# Mutations in a minibinder against a GGDEF domain-containing protein

Target sequence: MKKINDTYGHQVDDQVIIKISKLLTDICRETDYVGRYGGEEFLVVLTDNNEDGAKNFSERFRREVENLDFGLPTQVTVSGGVKTYENESAEEMIKLADGALYEAKERGRNCIISA

Starting binder sequence: MTEEEKRELRREMLVFSLIRLGEYMEDKIDELRERYGEDSEEFEEAKEEVLREINLAAFSVEQ

A model of the two together, with the target as the first chain:
Amino acid sequence: MKKINDTYGHQVDDQVIIKISKLLTDICRETDYVGRYGGEEFLVVLTDNNEDGAKNFSERFRREVENLDFGLPTQVTVSGGVKTYENESAEEMIKLADGALYEAKERGRNCIISA
Amino acid sequence: MTEEEKRELRREMLVFSLIRLGEYMEDKIDELRERYGEDSEEFEEAKEEVLREINLAAFSVEQ
Repeated sequence: MKKINDTYGHQVDDQVIIKISKLLTDICRETDYVGRYGGEEFLVVLTDNNEDGAKNFSERFRREVENLDFGLPTQVTVSGGVKTYENESAEEMIKLADGALYEAKERGRNCIISA
Repeated sequence: MTEEEKRELRREMLVFSLIRLGEYMEDKIDELRERYGEDSEEFEEAKEEVLREINLAAFSVEQ
């Protein structure tokens, strides 16, 4: 079954993902778009937000996850990559944001990197 | 899941996210076109300004 394969690919408890999904949708505006991807990864389109606003949103989300009590013995964090639209194709924007996310993980996780 | 399988799932979800972004941008451009006129200088300036207020954020959860 597809759920079993997704579970085997997960390094994060489903209850954690559920709480984080709710948190993310709660802090997003109605004009923002949230998509889940990769099981433990999210993609967010932030609208009516300049670069500083998007960084502030992402850092707020990071802090709220860091401080949220999941009732588990392990620490939960989020890493993020942010890209401001500057004439790139949508595909290139996604690649750049994903590259910044990868850099956040390489730098020790629990941080936000701007592309 | 293997690293290759994770990468492919990520690409599939990226395609979904591209569709959502495209829908948002199309709606905004249509609003600006109605407001300013399709070939006006005002429309082109407004379009560029709105596009610069779009940001994409990718997040990964760690435990």

All structures and binding effects described here are computed predictions, and experiments might show otherwise.

## The first helix and the strand

The binder variant p.Leu14Val/p.Ile54Leu/p.Ala57Val is predicted to bind about as well as the starting design, which remains the parent (the best design so far). Binder Val14 trades target Tyr37 for Leu43 and Ala90, while Leu54 keeps the same contacts with target Tyr85. Binder Val57 adds packing against target Val82, with no net gain for the set.

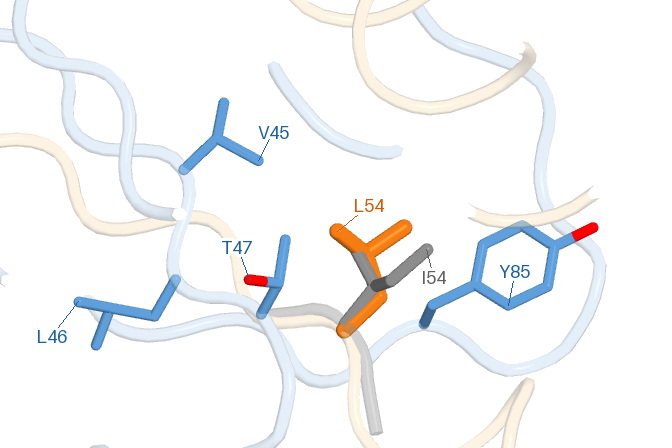
The p.Ile54Leu site, with the old side chain gray, the new one orange, and target Val45, Leu46, Thr47 and Tyr85 blue. Each close-up shows one of several predicted models, with close polar atoms joined by dashes; some don't hold up in repeat predictions, and the text doesn't count them.

With p.Arg10Tyr/p.Leu14Trp/p.Glu53Thr, the modelled interaction is essentially unchanged, and the parent stays. The binder's new rings at 10 and 14 reach target Gly38 and Leu43, respectively. Threonine removes a negative charge beside target Asp48, but the first helix loses contact with target Tyr33 and Thr47, so the effects may cancel.

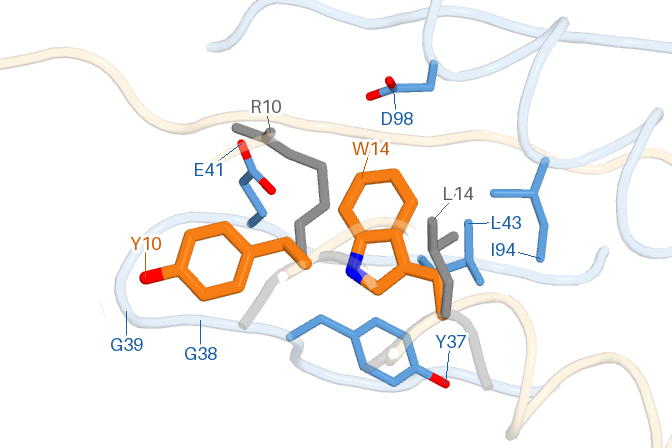
Mutations p.Leu14Trp/p.Arg10Tyr near target Tyr37, Gly38, Leu43 and Ile94.

The combination p.Tyr24Phe/p.Leu56Tyr/p.Ala58Gly is predicted to be tolerated without benefit and is not kept. Binder Phe24 touches target Tyr33 and Val45 as well as Thr47. In the strand, tyrosine gives up target Val45 and Met93, and glycine gives up Ala97 and Leu101, although both positions retain their backbone hydrogen bonds.

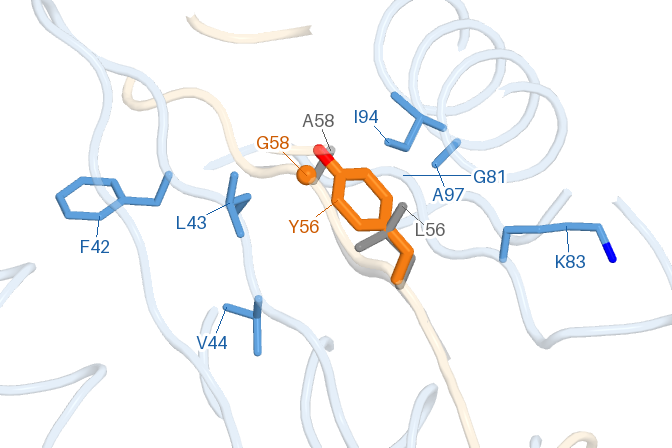
Mutations p.Leu56Tyr/p.Ala58Gly among target Leu43, Gly81, Lys83, Ile94 and Ala97.

Variant p.Glu53Arg/p.Leu56Gly/p.Ala57Val is expected to be a stronger binder and becomes the parent. Arginine replaces a like-charge pairing with a salt bridge to target Asp48, and valine reaches the hydrophobic target residues Leu46 and Val82. Glycine sheds the leucine's packing but keeps the backbone bond to target Lys83. Better charge matching and new packing plausibly help, though no mutation's contribution is isolated.

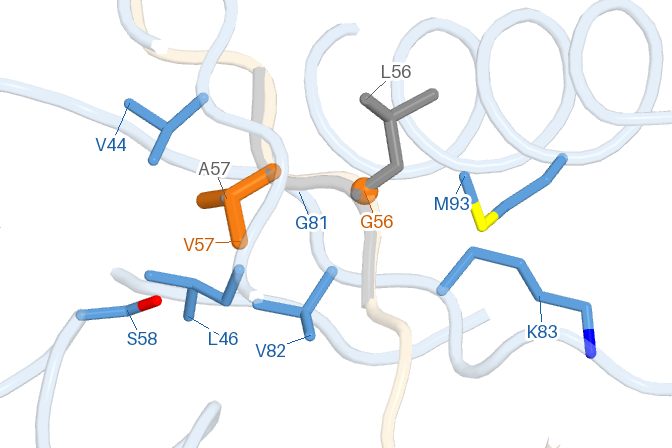
Mutations p.Leu56Gly/p.Ala57Val with target Val44, Leu46, Val82, Lys83 and Met93.

The modelled interaction gets weaker with p.Phe16Ala/p.Arg52Asn/p.Phe59Tyr, which is discarded. Binder Tyr59 forms a hydrogen bond to target Ser58 and exchanges target Phe57 for Leu24. Before and after, binder position 16 has no stable contact and position 52 only grazes the target. Binder Ile54 loses packing against target Tyr85 and Met93, but the contacts single out no cause.

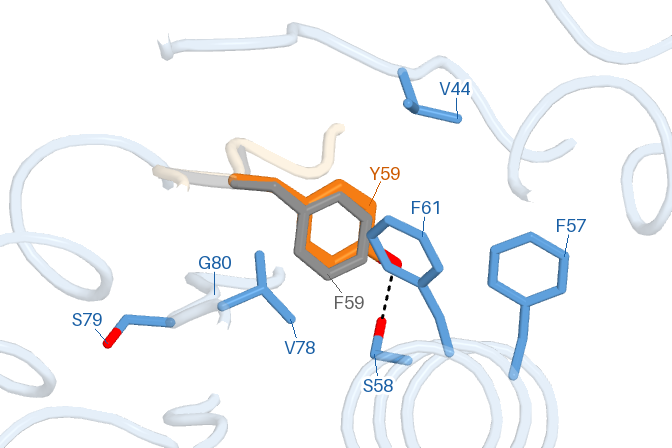
The p.Phe59Tyr site beside target Val44, Phe57, Ser58 and Phe61.

On its own, p.Leu18Ser is predicted to be advantageous and is carried forward. Leucine touches target Ala90, Glu91 and Ile94, whereas serine retains only Glu91. Binder Arg10, Leu14 and Phe16 gain contacts with target Glu41, Asp98 and Tyr37, respectively, suggesting that the smaller side chain lets the helix settle differently.

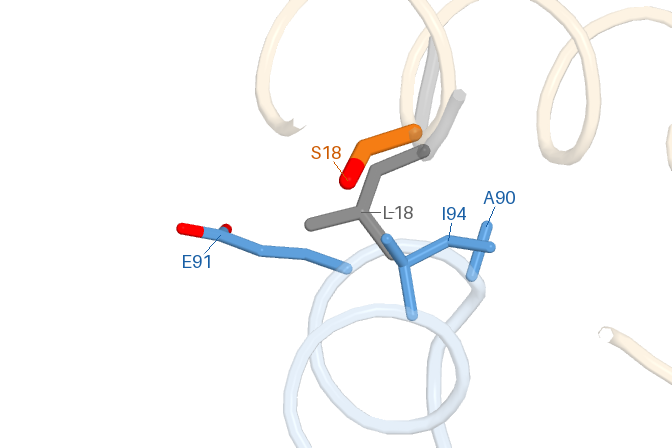
Mutation p.Leu18Ser near target Ala90, Glu91 and Ile94, with the old binder superimposed on the new pose.

## The strand and its flanking helices

The pair p.Arg53Glu/p.Ser60Pro is predicted to be severely damaging and is dropped. The variant cannot be placed reliably on the target, so its contacts are unknown. In the parent, Arg53 pairs with target Asp48, and Ser60 hydrogen-bonds to target Ser79 and Lys105. Glutamate could repel the aspartate, while proline, lacking a backbone NH, could disrupt strand pairing.

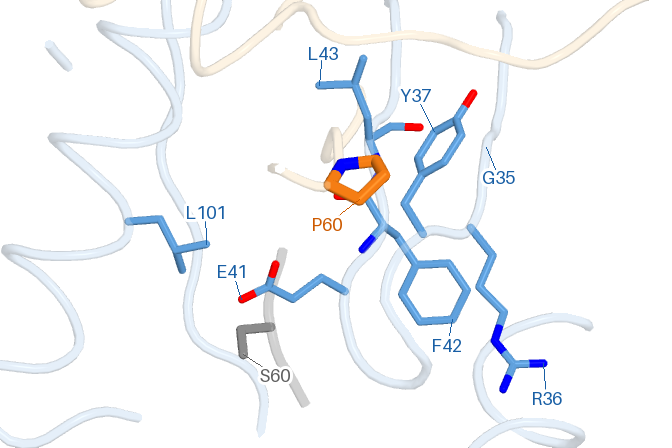
Mutation p.Ser60Pro overlaid on the parent's pose, with target Glu41, Phe42, Leu43 and Leu101.

With p.Ala58Val alone, the modelled interaction gets stronger, giving a new parent. Valine keeps the backbone bond to target Gly81 and the contact with Leu101, but no longer touches Ala97. The contacts do not explain the gain; valine's preference for strand conformations may contribute.

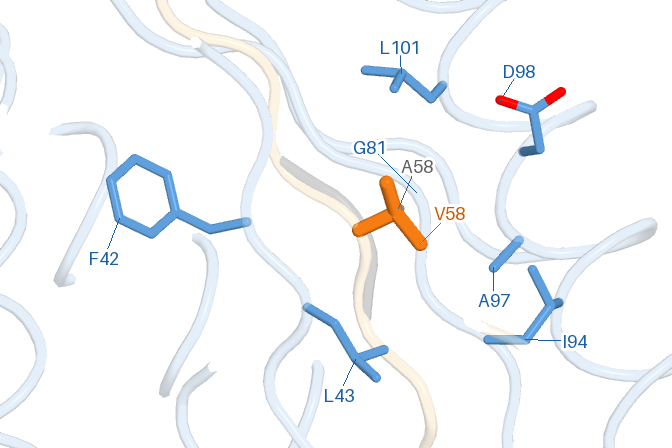
The p.Ala58Val site with target Gly81, Ala97, Asp98 and Leu101.

A stronger binder is also expected from p.Val57Met/p.Val58Met, and both mutations are retained. Binder Met57 adds target Val44, Ala54 and Phe57 to its packing against Leu46 and Val82. On the strand's opposite face, Met58 shifts from target Leu101 to Ala97 and Asp98. Long, flexible side chains may fill these spaces better, although their separate effects are unresolved.

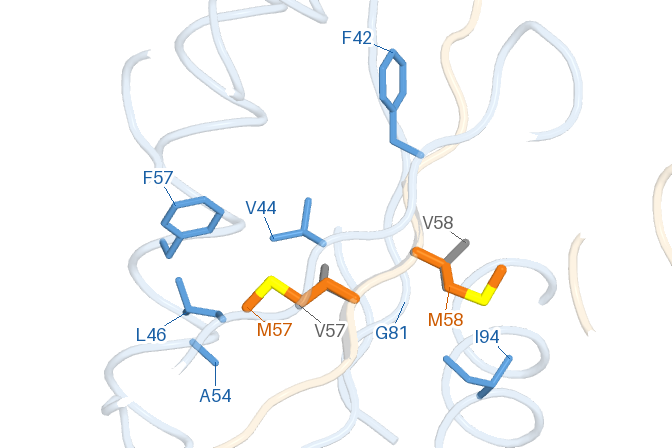
Mutations p.Val57Met/p.Val58Met among target Val44, Leu46, Ala54, Phe57 and Ile94.

In the first helix, p.Leu9Ile is predicted to be neutral, leaving the parent in place. Neither side chain makes lasting contact with the target, which fits the lack of effect.

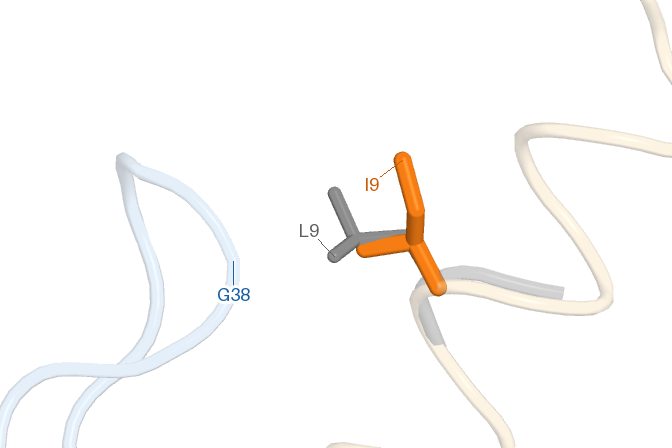
The p.Leu9Ile site and target Gly38.

Variant p.Arg53Glu/p.Asn55Arg is expected to be a much weaker binder and is rejected. No dependable bound arrangement emerges. The parent's Asn55 hydrogen-bonds to target Thr84 and the backbones of Leu46 and Asn49, a network that a long arginine may not fit. Reversing the charge beside target Asp48 could add to the penalty.

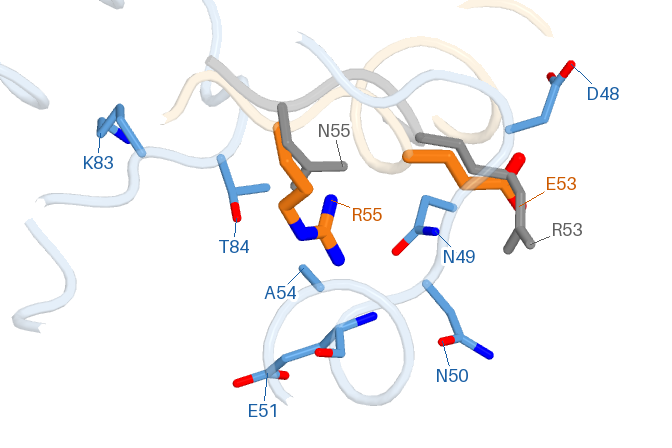
Mutations p.Asn55Arg/p.Arg53Glu near target Asp48, Asn49, Ala54 and Thr84.

For p.Arg10Tyr/p.Phe16Leu/p.Arg53Glu, the modelled interaction gets far weaker, and the parent stands. Binder Glu53 preserves the backbone bonds but faces target Asp48 with a like charge in place of a salt bridge. Binder position 10 trades salt bridges to target Glu41 and Asp98 for contacts with Gly38 and Gly39, and position 16 loses target Tyr37. Poorer charge matching is a likely explanation.

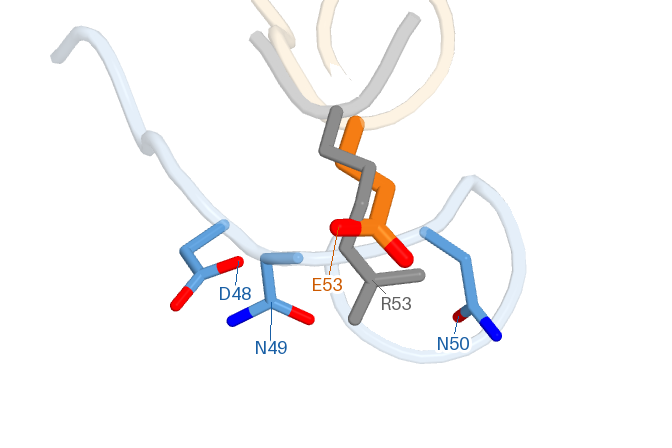
Mutation p.Arg53Glu beside target Asp48, Asn49 and Asn50.

## The helix face and both ends of the strand

The pair p.Tyr24Trp/p.Glu62Asp is predicted to be damaging and is not adopted. Tryptophan still lies against target Val45 and Thr47 but lacks tyrosine's hydrogen bond to the Thr31 backbone. The shorter aspartate keeps its hydrogen bonds and adds one to target Asn110, yet loses packing against Ser79. Either mutation could be responsible.

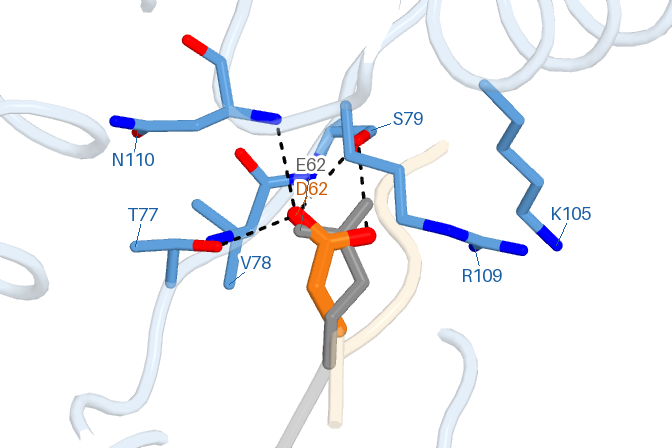
The p.Glu62Asp site with target Thr77, Ser79, Arg109 and Asn110.

Predicted binding hardly changes with p.Leu9His, so the parent is retained. Unlike leucine, histidine reaches target Gly38, but this peripheral contact appears to add little.

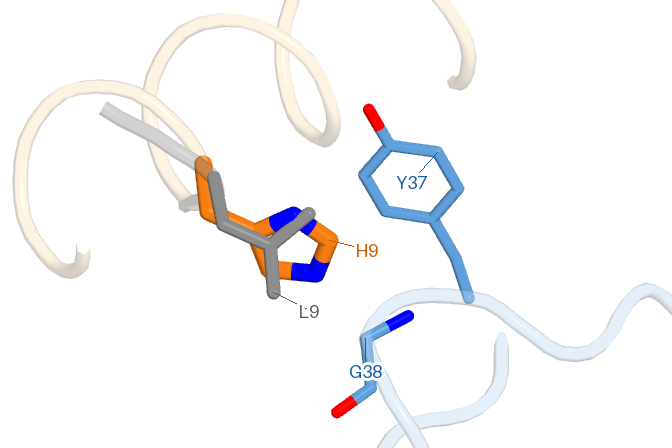
Mutation p.Leu9His near target Tyr37 and Gly38.

A far weaker binder is expected from p.Ser17Trp/p.Ile54Trp, which is set aside. Binder Trp17 adds contacts with target Met93 and Ala97, and Trp54 lies against target Val45, Tyr85 and Met93. Meanwhile, binder Arg20 and Leu21 lose target Leu43 and Met93, respectively. Despite their added contacts, the bulky rings may crowd the region where helix and strand meet the target.

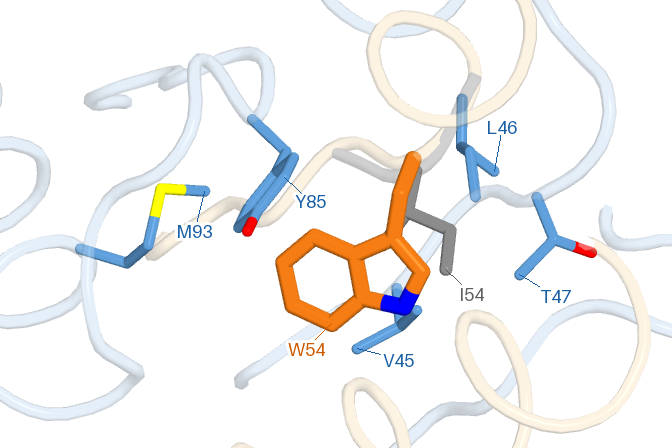
Mutation p.Ile54Trp among target Val45, Thr47, Tyr85 and Met93.

The set p.Phe16Ala/p.Tyr24Phe/p.Phe59Tyr is predicted to be advantageous and is kept. Binder Ala16 still touches target Tyr37, while Phe24 exchanges the hydrogen bond to target Thr31 for packing against Tyr33. Binder Tyr59 loses target Ile112 but hydrogen-bonds to Ser58. The same mutations at 16 and 59 occur in the earlier, unfavorable variant containing p.Arg52Asn, so the difference may lie in the accompanying mutation or the changed parent.

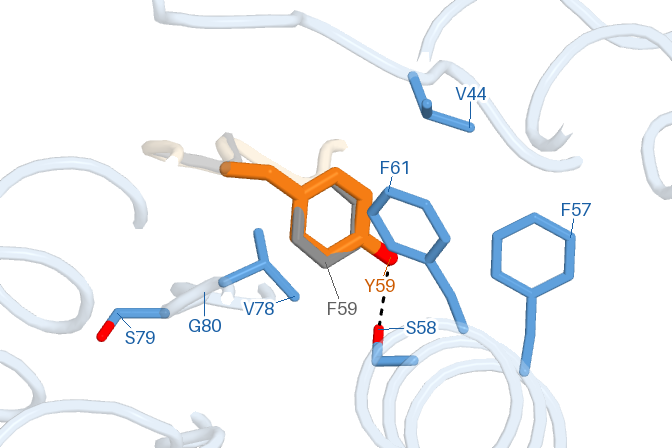
Mutation p.Phe59Tyr with target Ser58, Phe61, Val78 and Gly80.

## The whole interface

This last variant is the best overall and is expected to be a far stronger binder than the starting design. It carries p.Phe16Ala/p.Leu18Ser/p.Tyr24Phe/p.Glu53Arg/p.Leu56Gly/p.Ala57Met/p.Ala58Met/p.Phe59Tyr.

Final binder sequence: MTEEEKRELRREMLVASSIRLGEFMEDKIDELRERYGEDSEEFEEAKEEVLRRINGMMYSVEQ

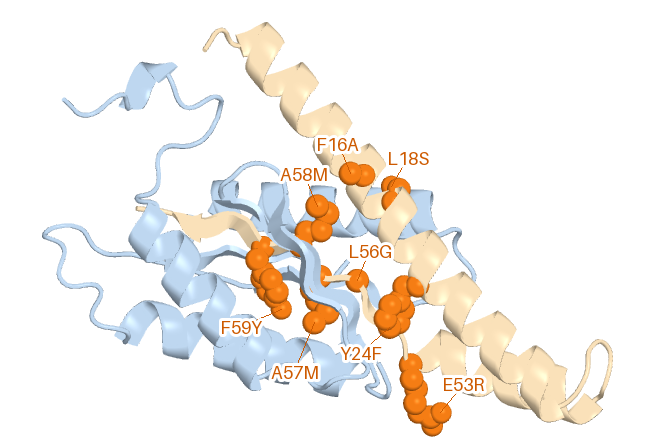
The final complex, with the target pale blue, the binder pale orange and side chains that differ from the start as orange spheres.

The predictions favor a binder strand, residues 54 to 62, whose backbone pairs with target segments Glu40 to Leu46 and Thr77 to Tyr85. Its side chains suit a mixed environment: flexible hydrophobic residues at 57 and 58, an aromatic ring at 59 and valine at 61 provide packing, while Asn55, Ser60, Glu62 and the adjoining Gln63 supply hydrogen bonds. Glycine suffices at 56.

In the binder's helices, the favored designs place arginine at 53 near target Asp48, and at 10 near target Glu41 and Asp98. Binder Leu21 and Phe24 cover the hydrophobic surface around target Val45, serine is preferred to leucine at 18, and position 9 tolerates both replacements tried.

The predictions argue against returning to glutamate at binder position 53, and against arginine at 55, proline at 60, paired tryptophans at 17 and 54, and tryptophan at 24 with aspartate at 62. Each of these cautions rests on mutations tested in combination.